# Substitutions in a minibinder against a SUF system Fe-S cluster assembly regulator

Target, a SUF system Fe-S cluster assembly regulator from Gammaproteobacteria (possibly one domain of it): MSKKVDPFSLRPTGGLIRGEIELLRLGKLPDYGLVIATLFVGADHLLTTNEITKCSKIPLATVRKLLKSLVDAGLLVSHRGSTGGYQLAQEAQRISIAEIIEAIDGPIILTECAGSHRGNNCALAGSCHLNEKWCELNREIVEKLQSISLEEFAR

Starting design, a 94-residue minibinder: QLKYKKHYSFEREQDVEINGKKRHLFLRVNIFAVDEDGSLKIASRVKLDGKLLDLSGKLSFPGENSKYDKDKFTEEDAKKLFLEYLELVIKALQ

Here is the predicted structure of the unmutated complex.
Amino acid sequence: MSKKVDPFSLRPTGGLIRGEIELLRLGKLPDYGLVIATLFVGADHLLTTNEITKCSKIPLATVRKLLKSLVDAGLLVSHRGSTGGYQLAQEAQRISIAEIIEAIDGPIILTECAGSHRGNNCALAGSCHLNEKWCELNREIVEKLQSISLEEFAR
Amino acid sequence: QLKYKKHYSFEREQDVEINGKKRHLFLRVNIFAVDEDGSLKIASRVKLDGKLLDLSGKLSFPGENSKYDKDKFTEEDAKKLFLEYLELVIKALQ
């Protein structure tokens, strides 16, 4: 019933044009990771993989992968045994959605020129004085995602 | 009593020198208070120049194989373990 319409919509209506231009969008895995992470907000017990799979309706293999990524990033801690499961490593208000996205998909990079993994080819530098503006936009979006706590996001 | 356990959280950012180059280290550790069996559970988050590192399986947290008295384990004890781990992380990055 409660509708959270945010300016980013985790599934933008615009299409992704692969191979030529990297458009602004979150991948499916970071979306799923955020869904899983919100299940921990307000939880009063450890959540098992089975509980998470049932609640999220995300395939079991994918849930396992995402939980591993979140544990490896220090955002969840796992407990073994028959009473085991997962819990947040920190209070939900101290975890940002940027941290969740980063844990799953790596650094949040909106354009090639803002990132370190493919965008430092300077072929466009002379023809694109907009490079600074793209870097600034990327930084502002990352900062916004960093400002949104997991607790706020789960409301 | 079957809920989340108490925990201590520590965070440090500092420049470190690695192979003659200054790098920016971020370390956050959440140490959950001692379980009923005396063991610690921890979650760590390590970044170098903003890039998340996975040190699991490569570096052990001090005291992860030790047993502690849950009634006597304090924030000061946890801070000591955090500082020891910070030293180990810096050494491992050399």

The starting binder lay mainly with its second and third strands against the target. The site ran from target Asp72, Ala73 and Gly74, across strand residues Val77, His79 and Gln87, to Ala89 and Gln90 in a loop and the helical Glu99 and Glu102.

All structures and binding outcomes here came from computational prediction, not measurement. Each candidate was made from, and compared with, the baseline, meaning the best design up to that point.

## 1. Arg28Lys

Binder Arg28, on the second strand, lay against target Gln90, hydrogen-bonded to it and formed a salt bridge with target Glu99. With lysine, predicted affinity was much lower, and the complex could not be modelled reliably. Lysine kept the charge, so arginine's longer reach and flat, hydrogen-bonding guanidinium group probably mattered. The starting design remained the baseline.

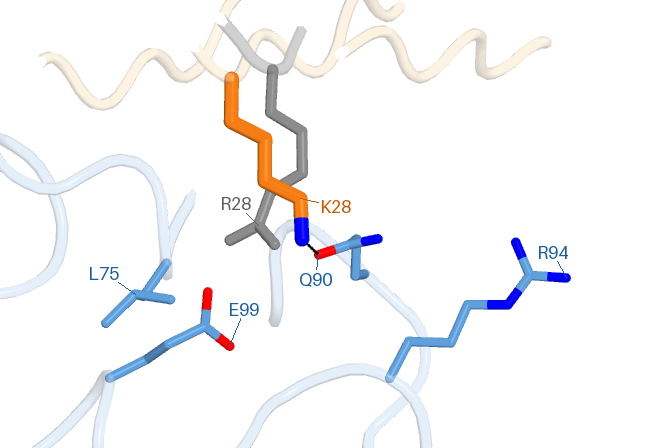
Arg28Lys near target Gln90, Arg94 and Glu99, with the old side chain gray, the new one orange and target residues blue. Here and below, any dashes link polar atoms that lie close in one sampled model; the text goes by what most predictions agree on, which may be fewer bonds.

## 2. Arg45Glu

On the third strand, binder Arg45 formed salt bridges with target Glu99 and Glu102 and a hydrogen bond to the backbone of target Ala73. The glutamate candidate underperformed badly in silico and was dropped. Its placement was uncertain, but an acid facing the target's glutamates would probably be repelled.

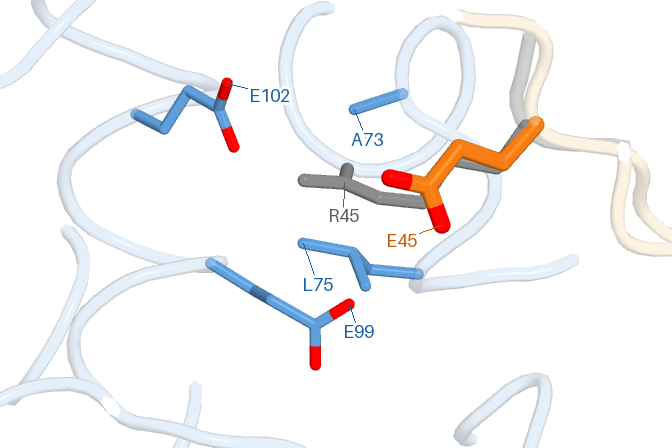
Arg45Glu laid onto the baseline pose, near target Ala73, Glu99 and Glu102.

## 3. Lys3Leu

Binder Lys3, in the N-terminal loop, had no persistent contact with the target. Leucine left predicted affinity essentially unchanged and was not kept. It settled against target Asp44, His45, Leu46 and Gln87, while binder Arg28 lost its hydrogen bond to target Gln90. The changes may have cancelled, or this peripheral packing may have contributed little.

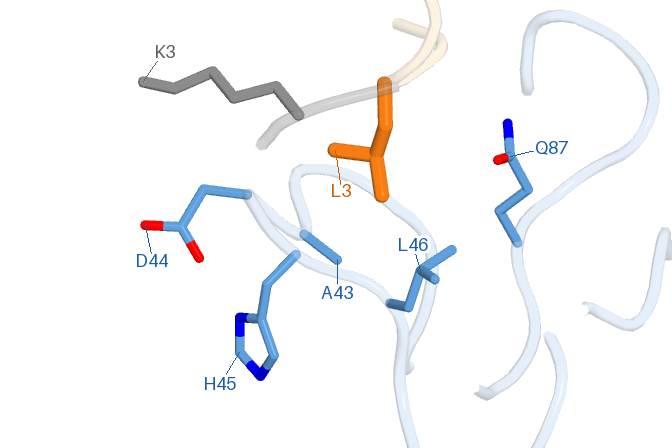
Lys3Leu beside target Asp44, His45, Leu46 and Gln87.

## 4. Arg45Trp

Tryptophan replaced the binder arginine that reached target Ala73, Glu99 and Glu102. Predicted affinity fell sharply, no dependable binding mode emerged, and the baseline stood. The salt bridges were no longer possible, and the broad, rigid indole may have been too bulky for this spot.

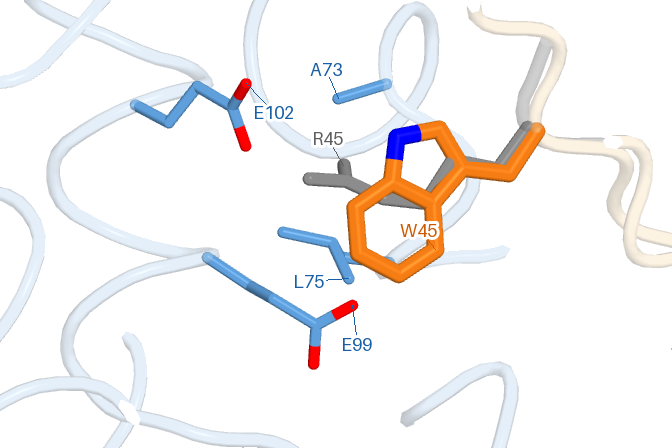
Arg45Trp laid onto the baseline pose, near target Ala73, Leu75, Glu99 and Glu102.

## 5. Phe32Tyr

Binder Phe32, on the second strand, rested on target Val77, Gln87 and Ala89. The tyrosine candidate had far lower predicted affinity and no convincing pose, so it was set aside. Only a hydroxyl had been added, which suggested a snug site with no room or hydrogen-bond partner for a polar tip.

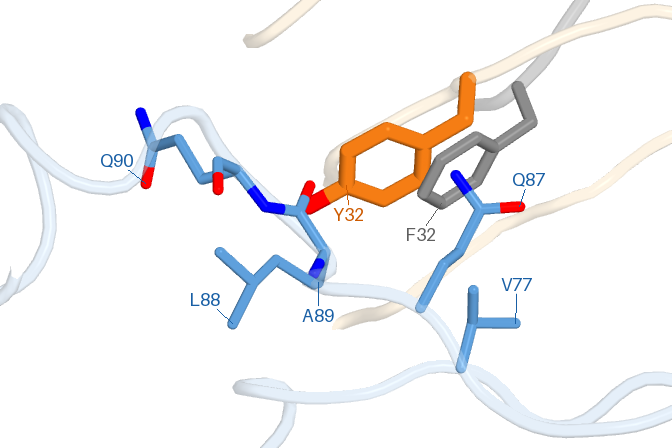
Phe32Tyr laid onto the baseline pose, near target Val77, Gln87 and Ala89.

## 6. Lys3Phe, Lys22Pro, Phe32Leu and Arg45Leu

Binder Lys3 and Lys22 had no regular target partners. Phe32 covered target Val77, Gln87 and Ala89, and Arg45 paired with target Glu99 and Glu102.

The combination greatly underperformed in silico, could not be placed with confidence and was discarded. Proline might have disrupted the second strand, or leucine underfilled the space left by Phe32, but no single substitution could be blamed.

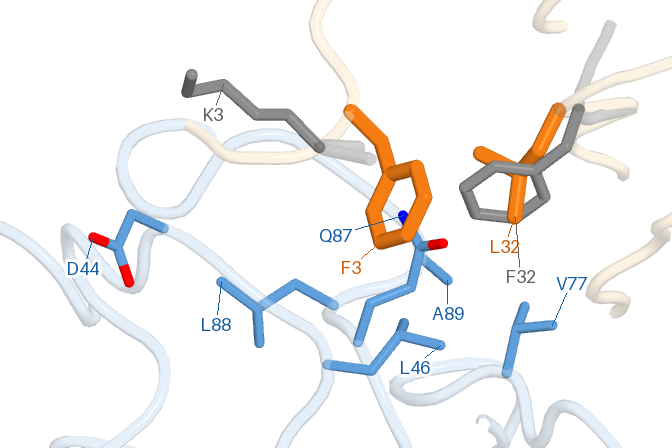
Phe32Leu and Lys3Phe with target Asp44, Leu46, Val77, Gln87 and Ala89.

## 7. Asp54Asn

Binder Asp54, in a loop, lay against target Asp72, putting like charges close together. With asparagine, predicted affinity was much higher, and this candidate became the baseline.

Asn54 stayed against target Asp72 and now hydrogen-bonded to it. Binder Gln1 also gained a backbone hydrogen bond with target Asp44. The likeliest explanation was that a neutral amide of nearly the same shape relieved the repulsion.

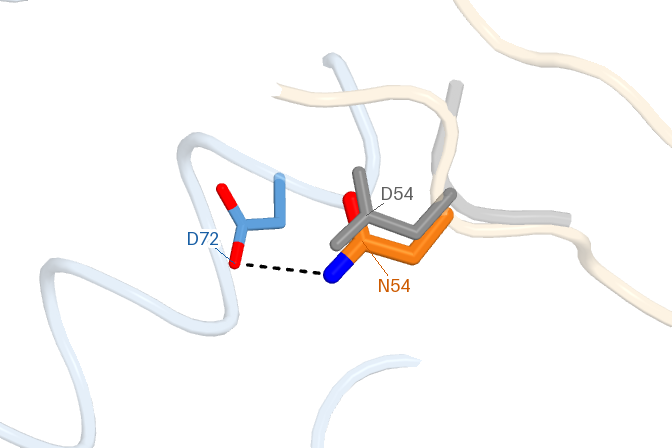
Asp54Asn beside target Asp72.

## 8. Arg28Trp, Phe32Val, Ala43His and Gly50Asn

Binder Arg28 engaged target Gln90 and Glu99, and Phe32 sat on target Val77 and Ala89. Ala43, on the third strand, met target Gly74, while Gly50, in a loop, only grazed target Glu102.

Predicted affinity dropped steeply, without a credible complex, and the baseline was retained. Losing the arginine, shrinking the aromatic side chain or crowding target Gly74 could each have contributed.

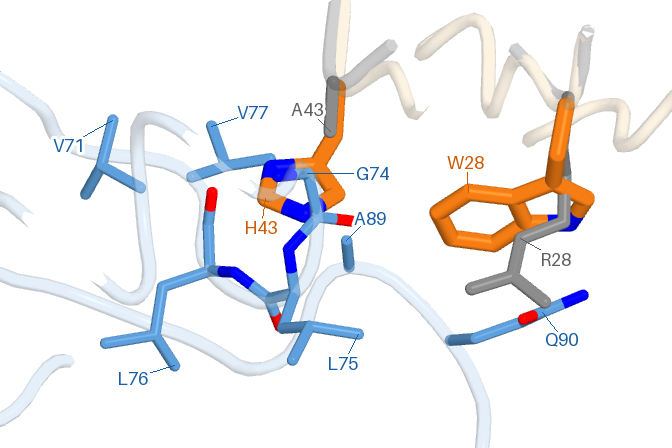
Ala43His and Arg28Trp laid onto the baseline pose, near target Gly74, Leu75, Ala89 and Gln90.

## 9. Gln1Arg

The binder's first residue shared a backbone-to-backbone hydrogen bond with target Asp44. The arginine candidate performed about the same in silico and was not adopted. Arg1 only brushed target His45, and the backbone bond was gone, suggesting that this end of the chain held little of the interface.

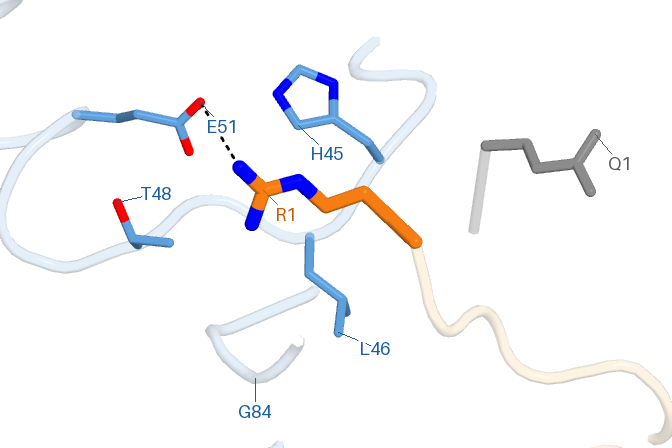
Gln1Arg near target His45, Leu46 and Glu51, with the old binder laid onto the new pose.

## 10. Lys41Gln

Binder Lys41, on the third strand, leaned on target His79. Glutamine outperformed it in silico and joined Asn54 in the baseline.

Gln41 still leaned on target His79, and binder Gln1 lost its bond to target Asp44, so the contacts did not explain the gain. A neutral side chain may have been more comfortable near target His79 and Arg80.

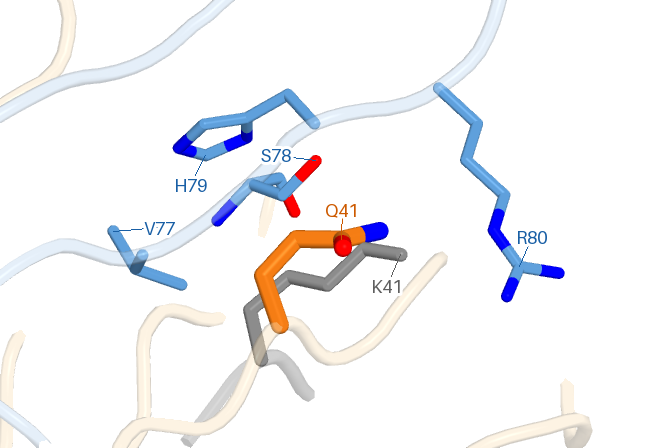
Lys41Gln with target Val77, His79 and Arg80.

## 11. Lys3Phe, Val34Phe, Ser44Met and Arg45Leu

Binder Lys3 had no lasting contact, and Val34, in a loop, scarcely reached target His79. Ser44, on the third strand, shared a backbone hydrogen bond with target Gly74. Arg45 bonded to target Ala73, Glu99 and Glu102.

Predicted affinity was higher, and all four substitutions entered the baseline. Phe3 lay against target Asp44, His45, Leu46 and Gln87, Phe34 against target His79, and Leu45 against target Leu75. Met44 made only glancing contact with target Asp72, Ala73 and Gly74. Binder Arg28 traded its hydrogen bond to target Gln90 for one to the backbone of target Arg94. Binder Lys47 shifted from target Glu102 to Glu99, and Asn54 lost its hydrogen bond to target Asp72.

Added hydrophobic packing may have outweighed the lost polar contacts, though no substitution could be credited alone. Arg45's salt bridges were evidently dispensable in this setting.

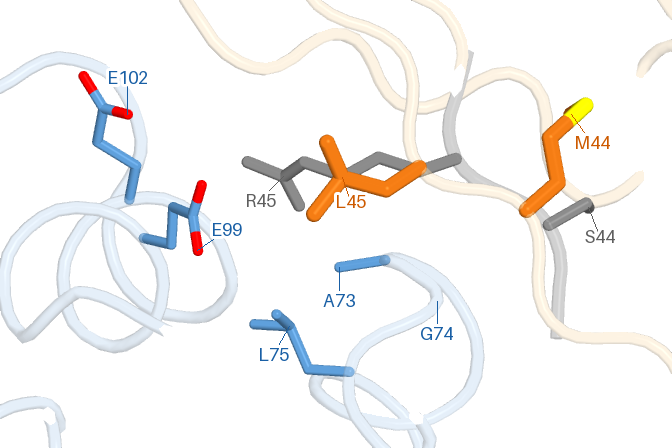
Arg45Leu and Ser44Met with target Ala73, Gly74, Leu75, Glu99 and Glu102.

## 12. Leu45Val

Binder Leu45 was in contact with target Leu75. Valine lowered predicted affinity, so leucine stayed. Val45 touched target Gly74 instead, and binder Arg28 lost its bond to the backbone of target Arg94. The shorter side chain probably could not reach the hydrophobic partner that leucine had found.

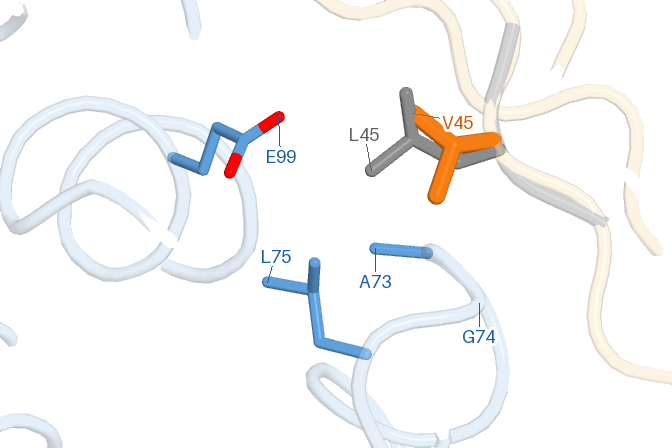
Leu45Val near target Gly74 and Leu75.

## 13. Glu36Lys, Ala43Met, Leu45Val and Asn54Ala

Binder Glu36, in a loop, hydrogen-bonded to target Thr83. Ala43 and Leu45 met target Gly74 and Leu75, respectively, and Asn54 lightly touched target Asp72.

This candidate underperformed by a wide margin in silico, gave no trustworthy pose and was abandoned. Leu45Val alone had cost less, so the other substitutions probably added to the damage, perhaps through crowding at position 43 or charge reversal at position 36.

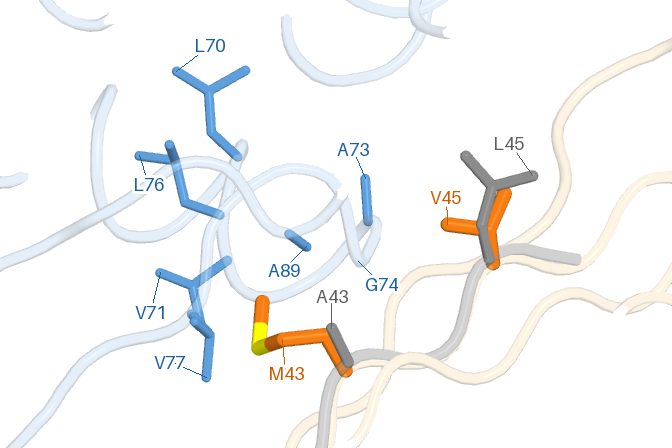
Ala43Met and Leu45Val laid onto the baseline pose, near target Val71, Ala73, Gly74 and Leu76.

## 14. Lys51Arg

Binder Lys51, in the loop after the third strand, was only marginally in touch with target Glu102 and Val142. Arginine raised predicted affinity and was carried forward.

Arg51 formed a salt bridge with target Glu102, hydrogen-bonded to the backbone of target Ile108 and lay against target Val142. Its longer, forked side chain apparently engaged partners that lysine could not. Elsewhere, binder Phe32 and Asp35 took over from Phe34 at target His79.

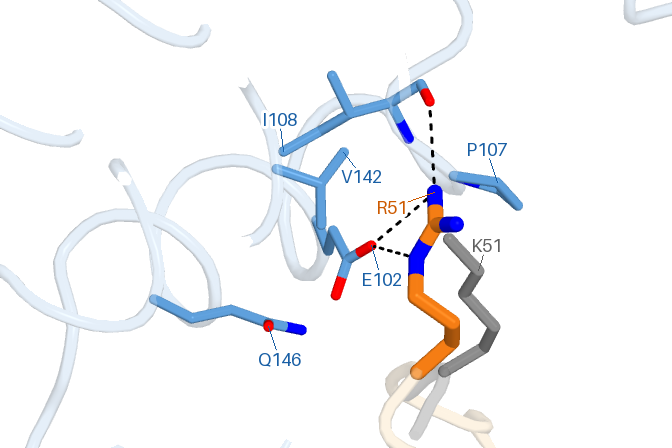
Lys51Arg with target Glu102, Ile108 and Val142.

## 15. Leu52Tyr

In the same loop, binder Leu52 rested on target Glu102 and Ala103, and its backbone hydrogen-bonded to that glutamate. The tyrosine candidate underperformed in silico, leaving the baseline unchanged.

Tyr52 kept the packing and added target Ala73, but the backbone bond disappeared. Binder Phe32 and Asp35 also left target His79, although Phe34 returned to it and Arg28 regained its salt bridge with target Glu99. The larger ring may have nudged the binder into a poorer overall fit.

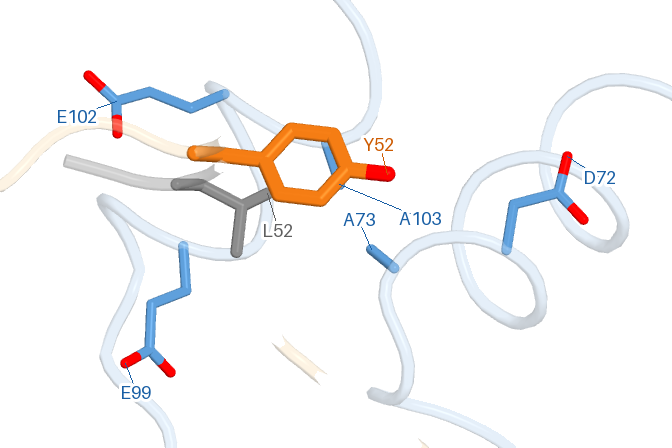
Leu52Tyr near target Ala73, Glu102 and Ala103.

## 16. Asn30Ile

Binder Asn30, on the second strand, sat against target Ala89 and hydrogen-bonded to its backbone. Predicted affinity was far lower with isoleucine, and the pose was unresolved, so asparagine was kept. Isoleucine's side chain could not make that bond and probably left a polar backbone group without a partner.

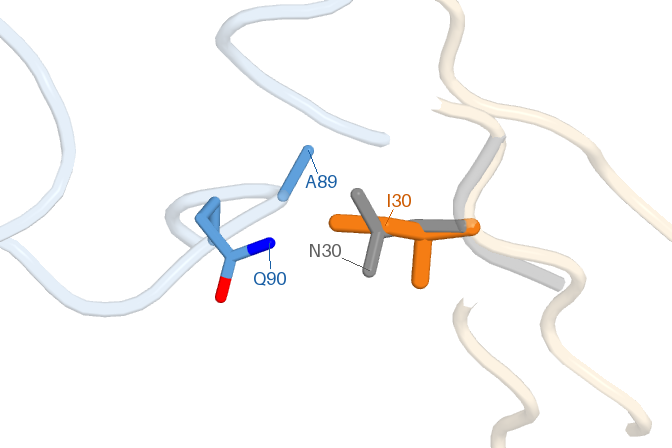
Asn30Ile laid onto the baseline pose, near target Ala89 and Gln90.

## 17. Glu11Arg, Asn30Trp, Met44Tyr and Arg51Phe

Binder Glu11, on the first strand, formed a salt bridge with target Arg94, and Asn30 bonded to target Ala89. Met44 skimmed target Asp72, Ala73 and Gly74, while Arg51 engaged target Glu102, Ile108 and Val142.

The candidate strongly underperformed in silico, with no well-defined complex, and was rejected. It removed polar partners, added aromatic bulk and could have set arginine against arginine, but these effects could not be separated.

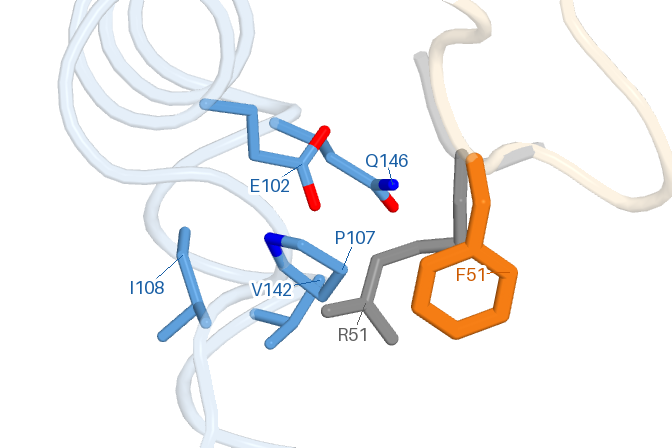
Arg51Phe laid onto the baseline pose, near target Glu102, Ile108 and Val142.

## The final design

Candidate 14 was the best overall, with a confidently modelled interface and much higher predicted affinity than the start. It carried Lys3Phe, Val34Phe, Lys41Gln, Ser44Met, Arg45Leu, Lys51Arg and Asp54Asn.

Final sequence: QLFYKKHYSFEREQDVEINGKKRHLFLRVNIFAFDEDGSLQIAMLVKLDGRLLNLSGKLSFPGENSKYDKDKFTEEDAKKLFLEYLELVIKALQ

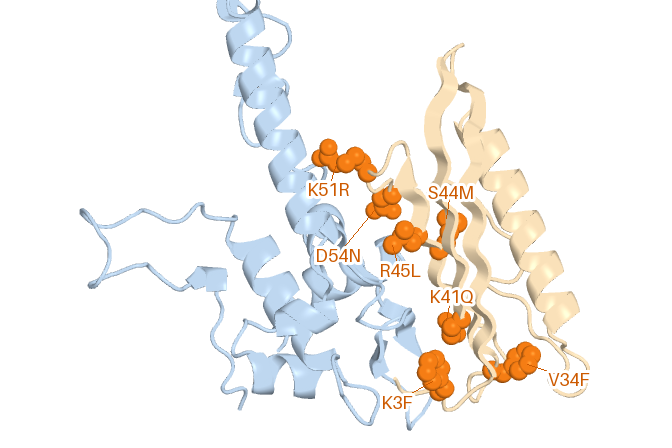
The final complex, with the target pale blue, the binder pale orange and side chains that differ from the start as orange spheres.

## What this target wants from a binder

On the binder's second strand, the predictions favored arginine at 28 for target Gln90 and the Arg94 backbone, asparagine at 30 for the target Ala89 backbone, and phenylalanine at 32 over target Val77, Gln87 and Ala89. Even Arg28Lys and Phe32Tyr were poorly tolerated.

On the third strand, they favored glutamine over lysine at 41, beside target His79, and leucine over valine at 45, against target Leu75. Glutamate and tryptophan at 45 were strongly disfavored. A small residue at 43 seemed prudent, although larger ones were tried only in combinations.

In the following loop, the predictions favored arginine at 51 to reach target Glu102 and Ile108, leucine over tyrosine at 52, and a neutral amide at 54 near target Asp72. Single substitutions at the N-terminus made little difference. Overall, the predictions favored side chains sized to their partners, and argued against facing the target's acidic residues with acids, adding bulk at close contacts or removing hydrogen bonds to its backbone at Ala89.